A lone histidine sat among lysines, glutamates and nonpolar side chains in the helical site on the target, a DUF1330 domain-containing protein from Gammaproteobacteria. The starting design was an 80-residue minibinder. All structures and binding effects described here were computed, and none was measured.

Target sequence: MTAYVVVDNEVKNQKEYQKYLKLITPTVHKYSGRYLIRAGKIIYHDSKWVPERLVVIAFDNESLASKWVNSEELSHIHAMRRKYSKSRLIIIEGVTDSITGE

Starting design: SNERRERVERRAEELLEAVEESEGEMSDEQMYQLFTIVTALIRMGEDGAVEELAEAFKELDEELYDLIMTYFEVYMEANQ

This is the structural model for those sequences.
Amino acid sequence: MTAYVVVDNEVKNQKEYQKYLKLITPTVHKYSGRYLIRAGKIIYHDSKWVPERLVVIAFDNESLASKWVNSEELSHIHAMRRKYSKSRLIIIEGVTDSITGE
Amino acid sequence: SNERRERVERRAEELLEAVEESEGEMSDEQMYQLFTIVTALIRMGEDGAVEELAEAFKELDEELYDLIMTYFEVYMEANQ
């Protein structure tokens, strides 16, 4: 089942956050992830929730998503994310193909 | 050992040459290779080689120097 890493980052230090982006970006593909949304322009909202940088990364399953988020190899880079932004990150399951594949 | 260090340094030289040919532009794959090389040099205690590599990339892009040295600093802080 496809899993998604959804990240909402409010940047606190733009220069250092850009370094984080350069370090983390190549790791997404290496860990079998693919960006679906990367700080895309928000086209519509009807509430106070207007994230600054919303990122969605798809992984073929929860295990792959968890490895990217929790690996020791990447821990210092993820620490940069938390240091240079107010970061909220979740891993969430995608829909099953239940309407068509049940 | 000397063989591992020489292999890592040879990989660094090959990467530098490839990036020079692309006028400083790096693919995601090359960027990942760069930080894998830097990590290997750090783990072998070759801190001077990391600085030399950063200086070599500085000629292509000053921001690459800054990025390599930031990665070095962050890695060392996390692994103390």

The binder met the site with two helices. Its second helix lay against target L23, P26, T27, K30 and E73, and its fourth against target K19, K22, L23, H76 and M80. Each variant was made from, and compared with, the working design, the best one found up to that point.

## Variant 1: Y32N

With Y32N applied, predicted binding was reduced. The tyrosine, on the binder's second helix, had packed against target P26, T27 and K30 and hydrogen-bonded to E73. The variant could not be placed reliably, perhaps because asparagine lacks the ring's reach and surface.

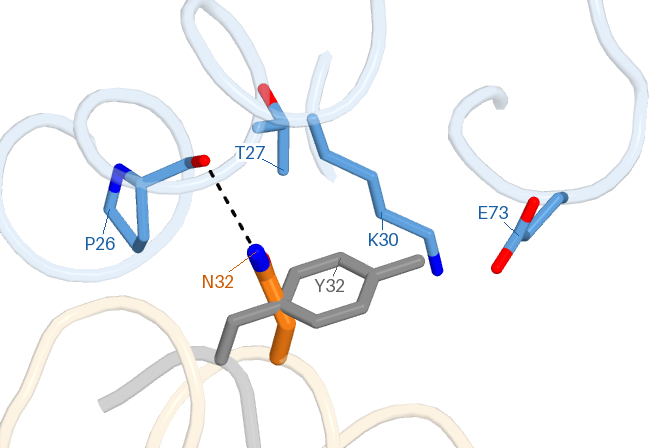
Y32N near target P26, T27, K30 and E73, with the old side chain gray, the new one orange and target residues blue. In every panel, a dashed line is a polar contact in that particular model; the text goes by what most predictions agree on, which may be fewer bonds.

## Variant 2: L67V

Computed affinity following L67V turned out far lower. From the fourth helix, leucine had rested against target K19, K22 and L23. No dependable complex emerged with valine, which is shorter and less suited to helices.

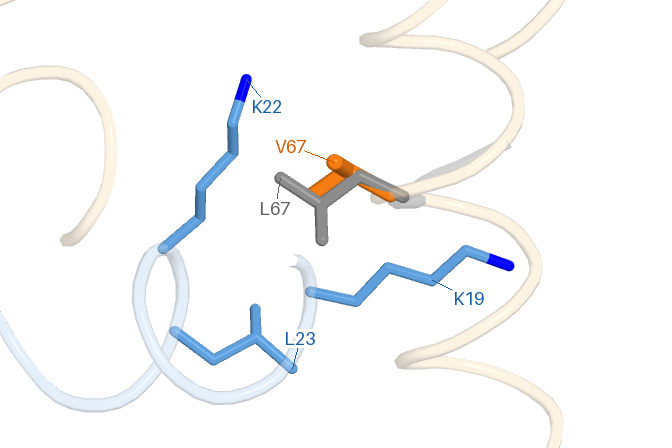
L67V laid onto the earlier design's pose, beside target K19, K22 and L23.

## Variant 3: T36M

For the T36M variant, predicted binding improved greatly. The threonine, on the second helix, had lacked a consistent partner, whereas methionine packed against target E73, plausibly along its nonpolar stem. Binder F35 also gained contact with E73, T70 with target Y84, and Y71 with target M80. Target H76 lost its hydrogen bond to binder Y71 and its packing with V74 and A78. The benefit may therefore have reflected a wider resettling of the interface. T36M entered the working design.

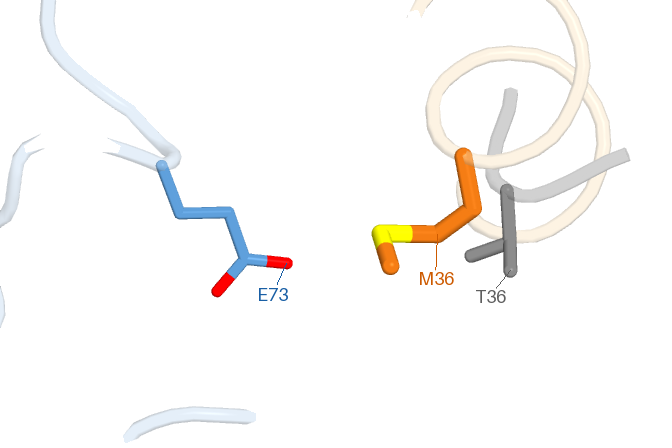
T36M beside target E73.

## Variant 4: E29Y

Swapping in E29Y gave a weaker binder in the prediction. The glutamate, on the second helix, had formed a salt bridge with target K30. Tyrosine packed against that lysine, but apparently did not make up for the missing charge.

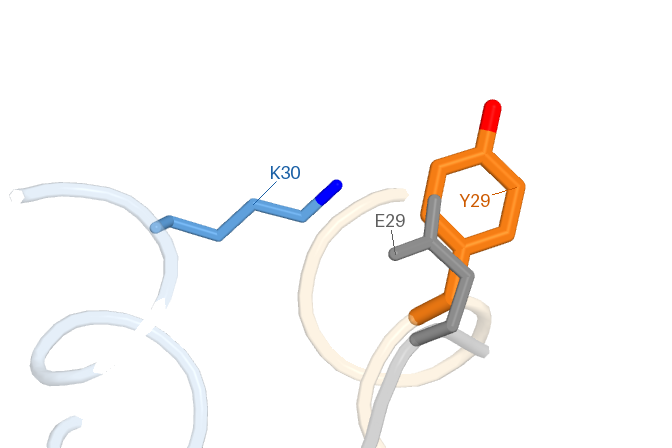
E29Y beside target K30.

## Variant 5: D66F

With D66F applied, modelled binding was reduced. The aspartate, on the fourth helix, had only grazed target K15 and K19, and phenylalanine merely brushed K19. A ring with so little to pack against may have been a poor exchange for an acid near two lysines.

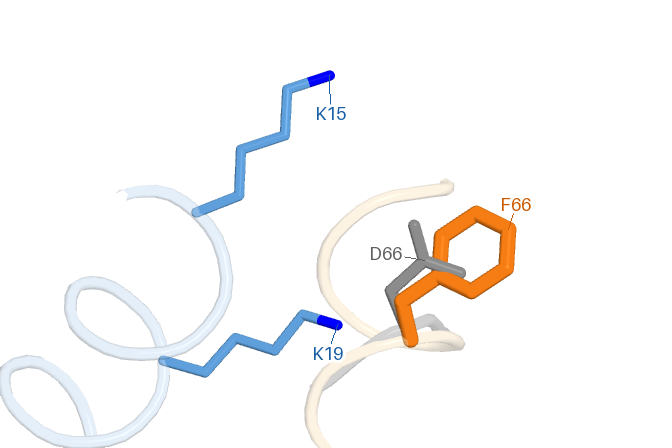
D66F near target K15 and K19.

## Variant 6: F35E

Predicted affinity following F35E was far lower, and the binding mode became uncertain. In the working design, this second-helix phenylalanine packed against target E73, L74 and I77. Glutamate would bring a negative charge to two hydrophobic side chains and another acid, a likely mismatch.

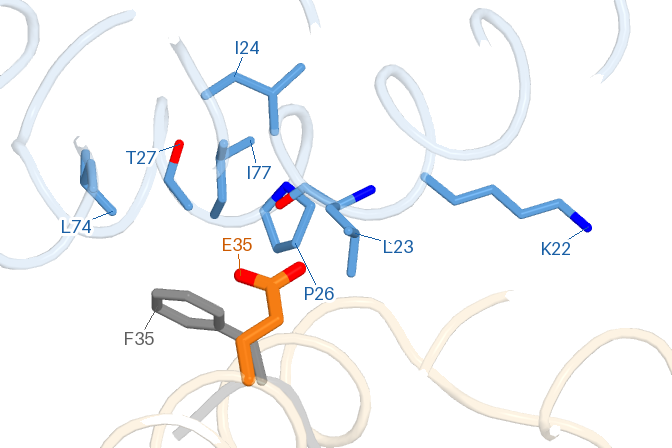
F35E with target L23, P26, L74, I77 and neighboring residues.

## Variant 7: D66Y

For the D66Y variant, predicted binding deteriorated sharply. The aspartate's faint contacts with target K15 and K19 gave way to a complex that could not be modelled with confidence. Together with D66F, this suggested that aromatic bulk was unwelcome here, although the contacts did not explain why tyrosine cost more.

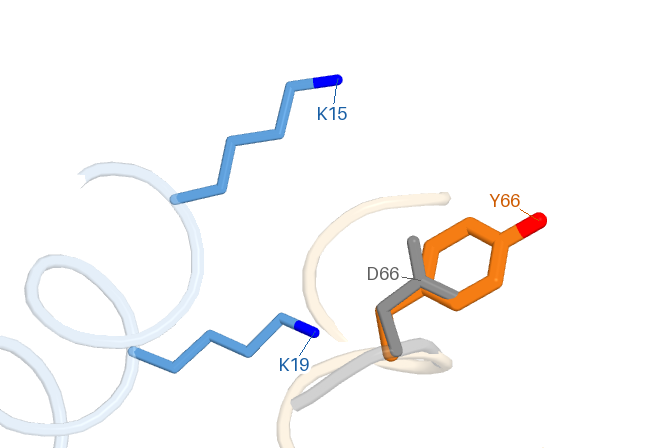
D66Y near target K15 and K19.

## Variant 8: T70K

Swapping in T70K left a much weaker predicted binder, with no reliable placement. The threonine, on the fourth helix, had hydrogen-bonded to target K19 and packed against K19 and Y84. Lysine may have been both too long for the space and repelled by K19.

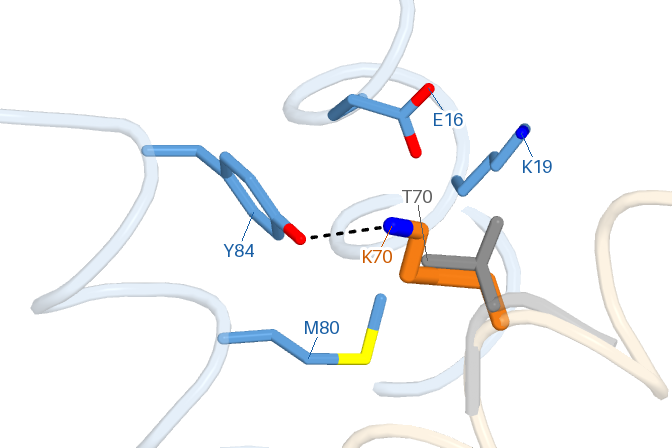
T70K among target E16, K19, M80 and Y84.

## Variant 9: Y75H

With Y75H applied, computed binding was greatly reduced. Like the tyrosine it replaced on the fourth helix, histidine packed against target H76, and it even added a hydrogen bond. Binder Y71, however, lost contact with target M80. The larger ring may have supported the surrounding packing better.

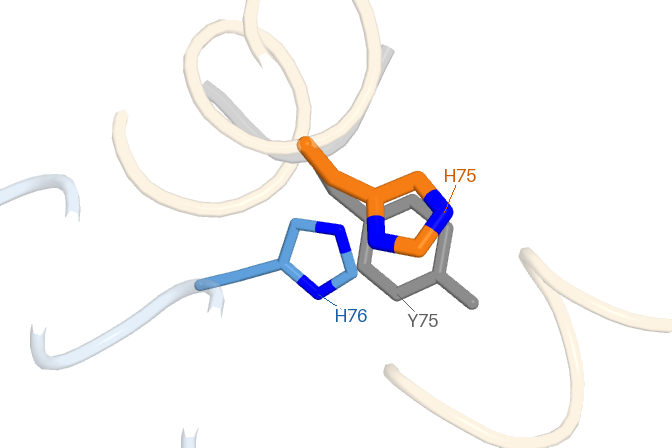
Y75H beside target H76.

## Variant 10: E29D

Predicted affinity following E29D turned out higher. Both acids formed a salt bridge with target K30, so the contacts alone did not account for the gain. Aspartate, one carbon shorter, may have held the charge in place with less flexibility. E29D joined T36M in the working design.

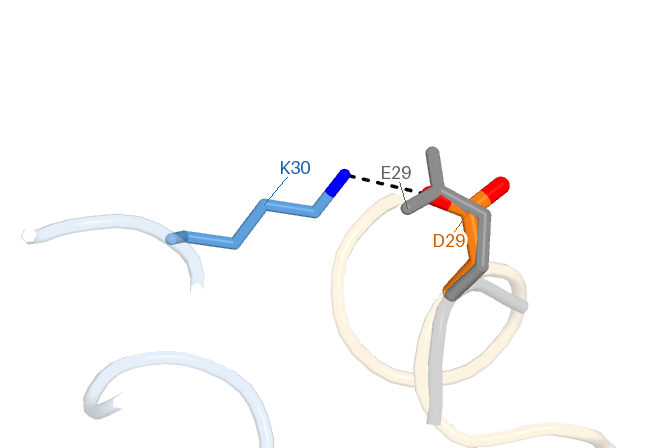
E29D beside target K30.

## Variant 11: E77Q

For the E77Q variant, modelled binding deteriorated steeply. On the binder's fourth helix, a salt bridge to target K83 became a neutral hydrogen bond. Since the two side chains are nearly the same shape, the charge was probably what mattered.

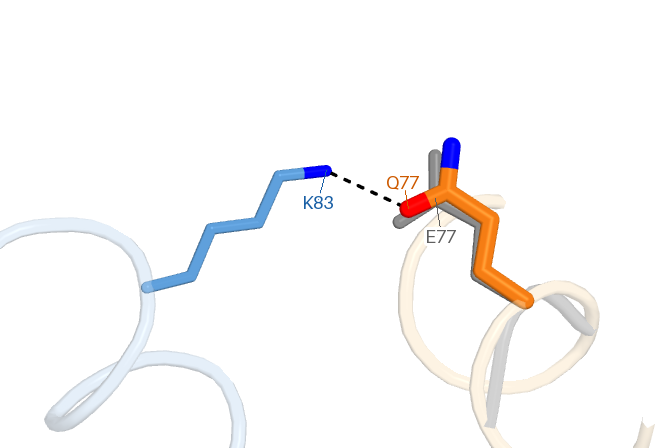
E77Q beside target K83.

## Variant 12: Y75T

Swapping in Y75T produced a far weaker binder in the computation. Tyrosine had packed against target H76, whereas the threonine variant found no convincing arrangement. Both smaller replacements had now fared poorly, consistent with a need for a large ring.

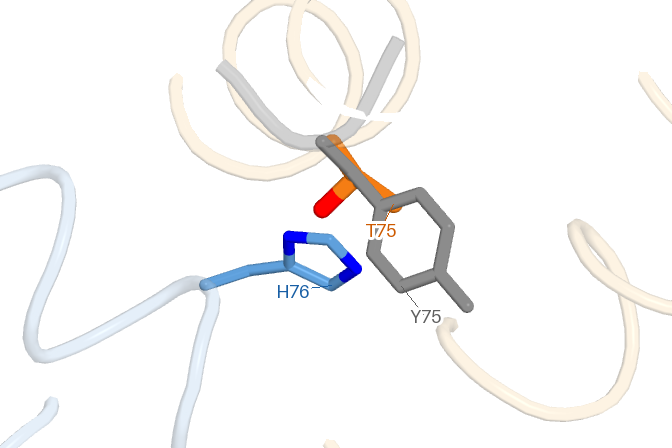
Y75T beside target H76.

## Variant 13: T70I

With T70I applied, predicted binding was strongly reduced. Isoleucine still packed against target K19 but lost the hydrogen bond to it and the contact with Y84. Binder F35 moved from target E73, L74 and I77 to L23, while binder L67 gained contact with target K22 and Y71 a hydrogen bond to target H76. This partly restored the starting contacts. Taken with T70K, it suggested that threonine's small size and hydroxyl suited the position.

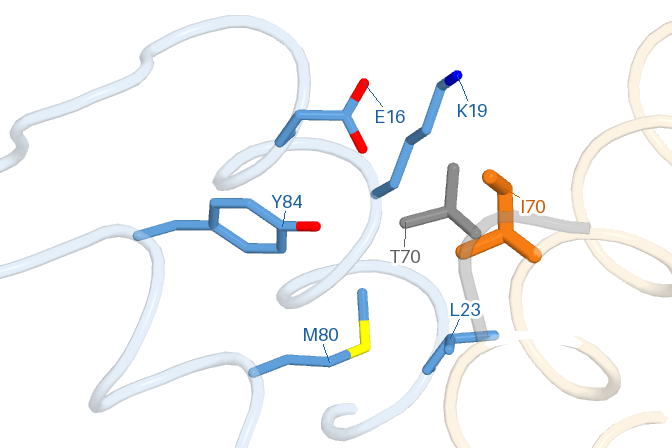
T70I among target E16, K19, L23, M80 and Y84.

## Variant 14: V74E

Computed affinity following V74E was far lower, and no trustworthy complex was obtained. The valine, on the fourth helix, had sat against target A79 and M80. Burying a carboxylate on that nonpolar patch would presumably be costly.

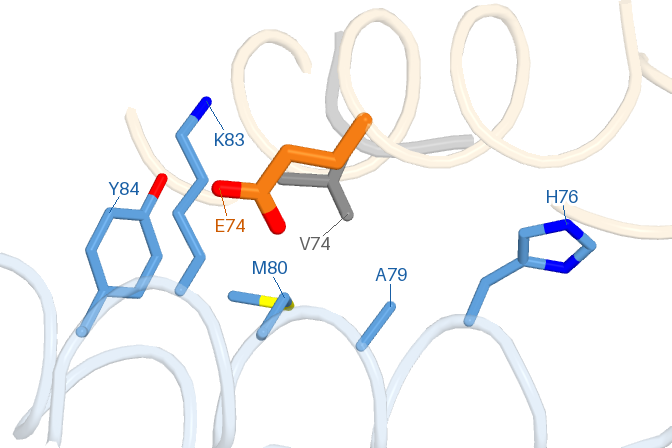
V74E laid onto the earlier design's pose, near target H76, A79, M80, K83 and Y84.

## Variant 15: M31R

For the M31R variant, predicted binding worsened greatly, leaving the binder's placement unresolved. The methionine, on the second helix, had packed against target P26. Arginine's charged tip probably suited neither the proline ring nor the lysine-rich surroundings.

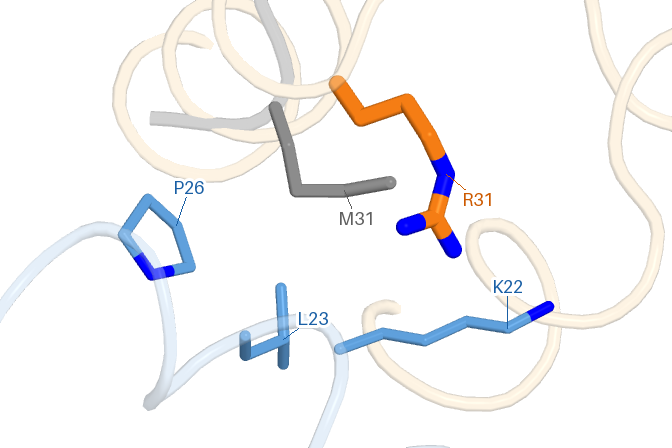
M31R laid onto the earlier design's pose, near target K22, L23 and P26.

## Variant 16: D29L

Swapping in D29L gave a much weaker predicted binder, without a credible bound arrangement. Leucine could not continue the aspartate's salt bridge to target K30. Both uncharged residues tried here had fared worse than an acid, pointing to the importance of that ion pair.

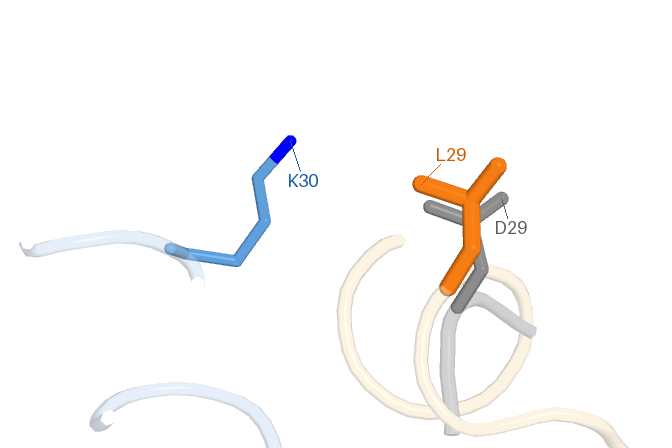
D29L beside target K30.

## Variant 17: D66S

With D66S applied, predicted binding was roughly maintained. Serine hydrogen-bonded to target K19, which aspartate had only skimmed. Binder L67 also gained contact with target K22, and T70 a hydrogen bond to target E16, yet these additions brought no clear advantage. The position thus seemed to tolerate a small polar residue without requiring a charge. The working design kept its aspartate.

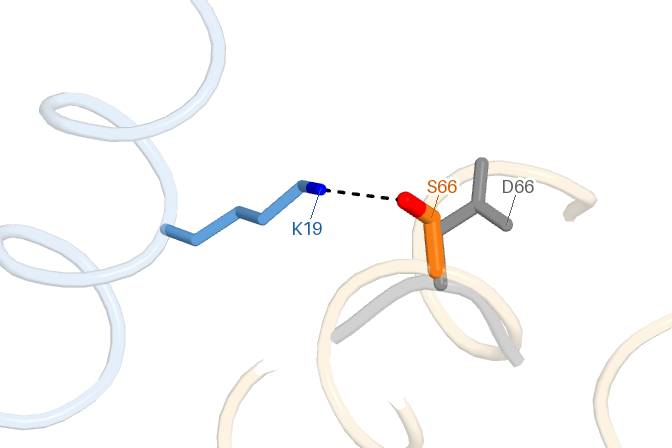
D66S beside target K19.

## Variant 18: E63Y

Modelled affinity following E63Y turned out far lower. The glutamate, on the fourth helix, had formed a salt bridge with target K22. Tyrosine instead packed against K19 and K22, and binder L67 also reached K22. As at binder position 29, packing on a lysine appeared a poor substitute for pairing with its charge.

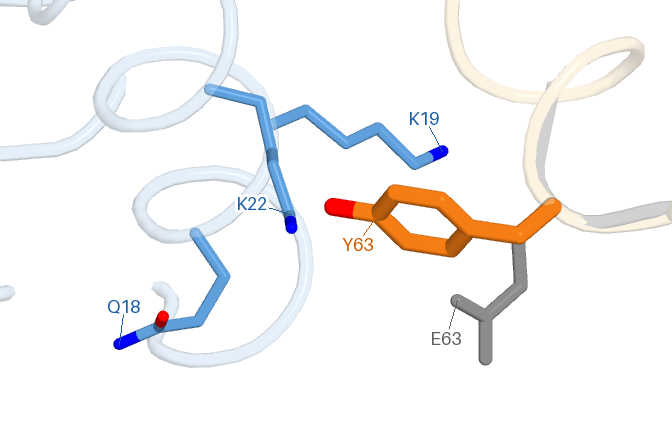
E63Y near target Q18, K19 and K22.

## Variant 19: T39N

For the T39N variant, predicted binding improved. The threonine, on the second helix, had made no persistent contact, and asparagine only brushed target E73. Binder Y71 gained packing against target I77, so the benefit may have been indirect. T39N was retained.

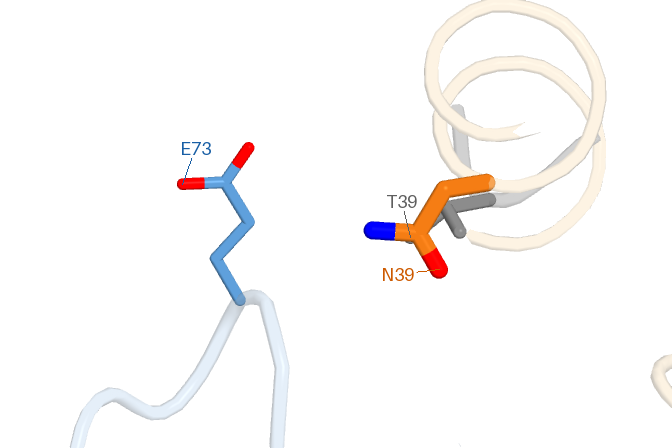
T39N near target E73.

## The final design and the target's preferences

The best design carried E29D/T36M/T39N. It was predicted to bind far better than the starting design, and its interface was modelled with confidence.

Final design: SNERRERVERRAEELLEAVEESEGEMSDDQMYQLFMIVNALIRMGEDGAVEELAEAFKELDEELYDLIMTYFEVYMEANQ

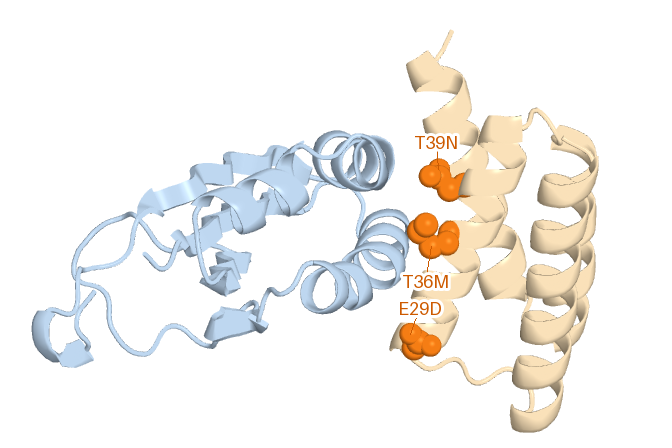
The final complex, with the target pale blue, the binder pale orange and side chains that differ from the start as orange spheres.

The predictions favored a largely nonpolar interface supported by acids paired with the target's lysines. On the binder's second helix, this meant M31 and Y32 over target P26, F35 against target E73, L74 and I77, and M36 reaching target E73, with asparagine preferred to threonine at position 39. On the fourth helix, it meant L67 against target K19 and L23, a small hydroxyl-bearing T70 at target K19, a nonpolar V74 on target M80, and a large aromatic Y75 on target H76. Binder Y71 spanned target L23, H76, I77 and M80, but was never varied.

Acids were favored at binder positions 29, 63 and 77, facing target K30, K22 and K83 respectively, with aspartate the best residue tried at 29. The predictions argued against neutralizing these acids, introducing charge at binder positions 31, 35, 70 or 74, shrinking the side chains at 32, 67 or 75, and placing an aromatic ring at 66. Extra contacts were no guarantee of improvement, particularly when they replaced a salt bridge or came with the loss of existing hydrophobic packing.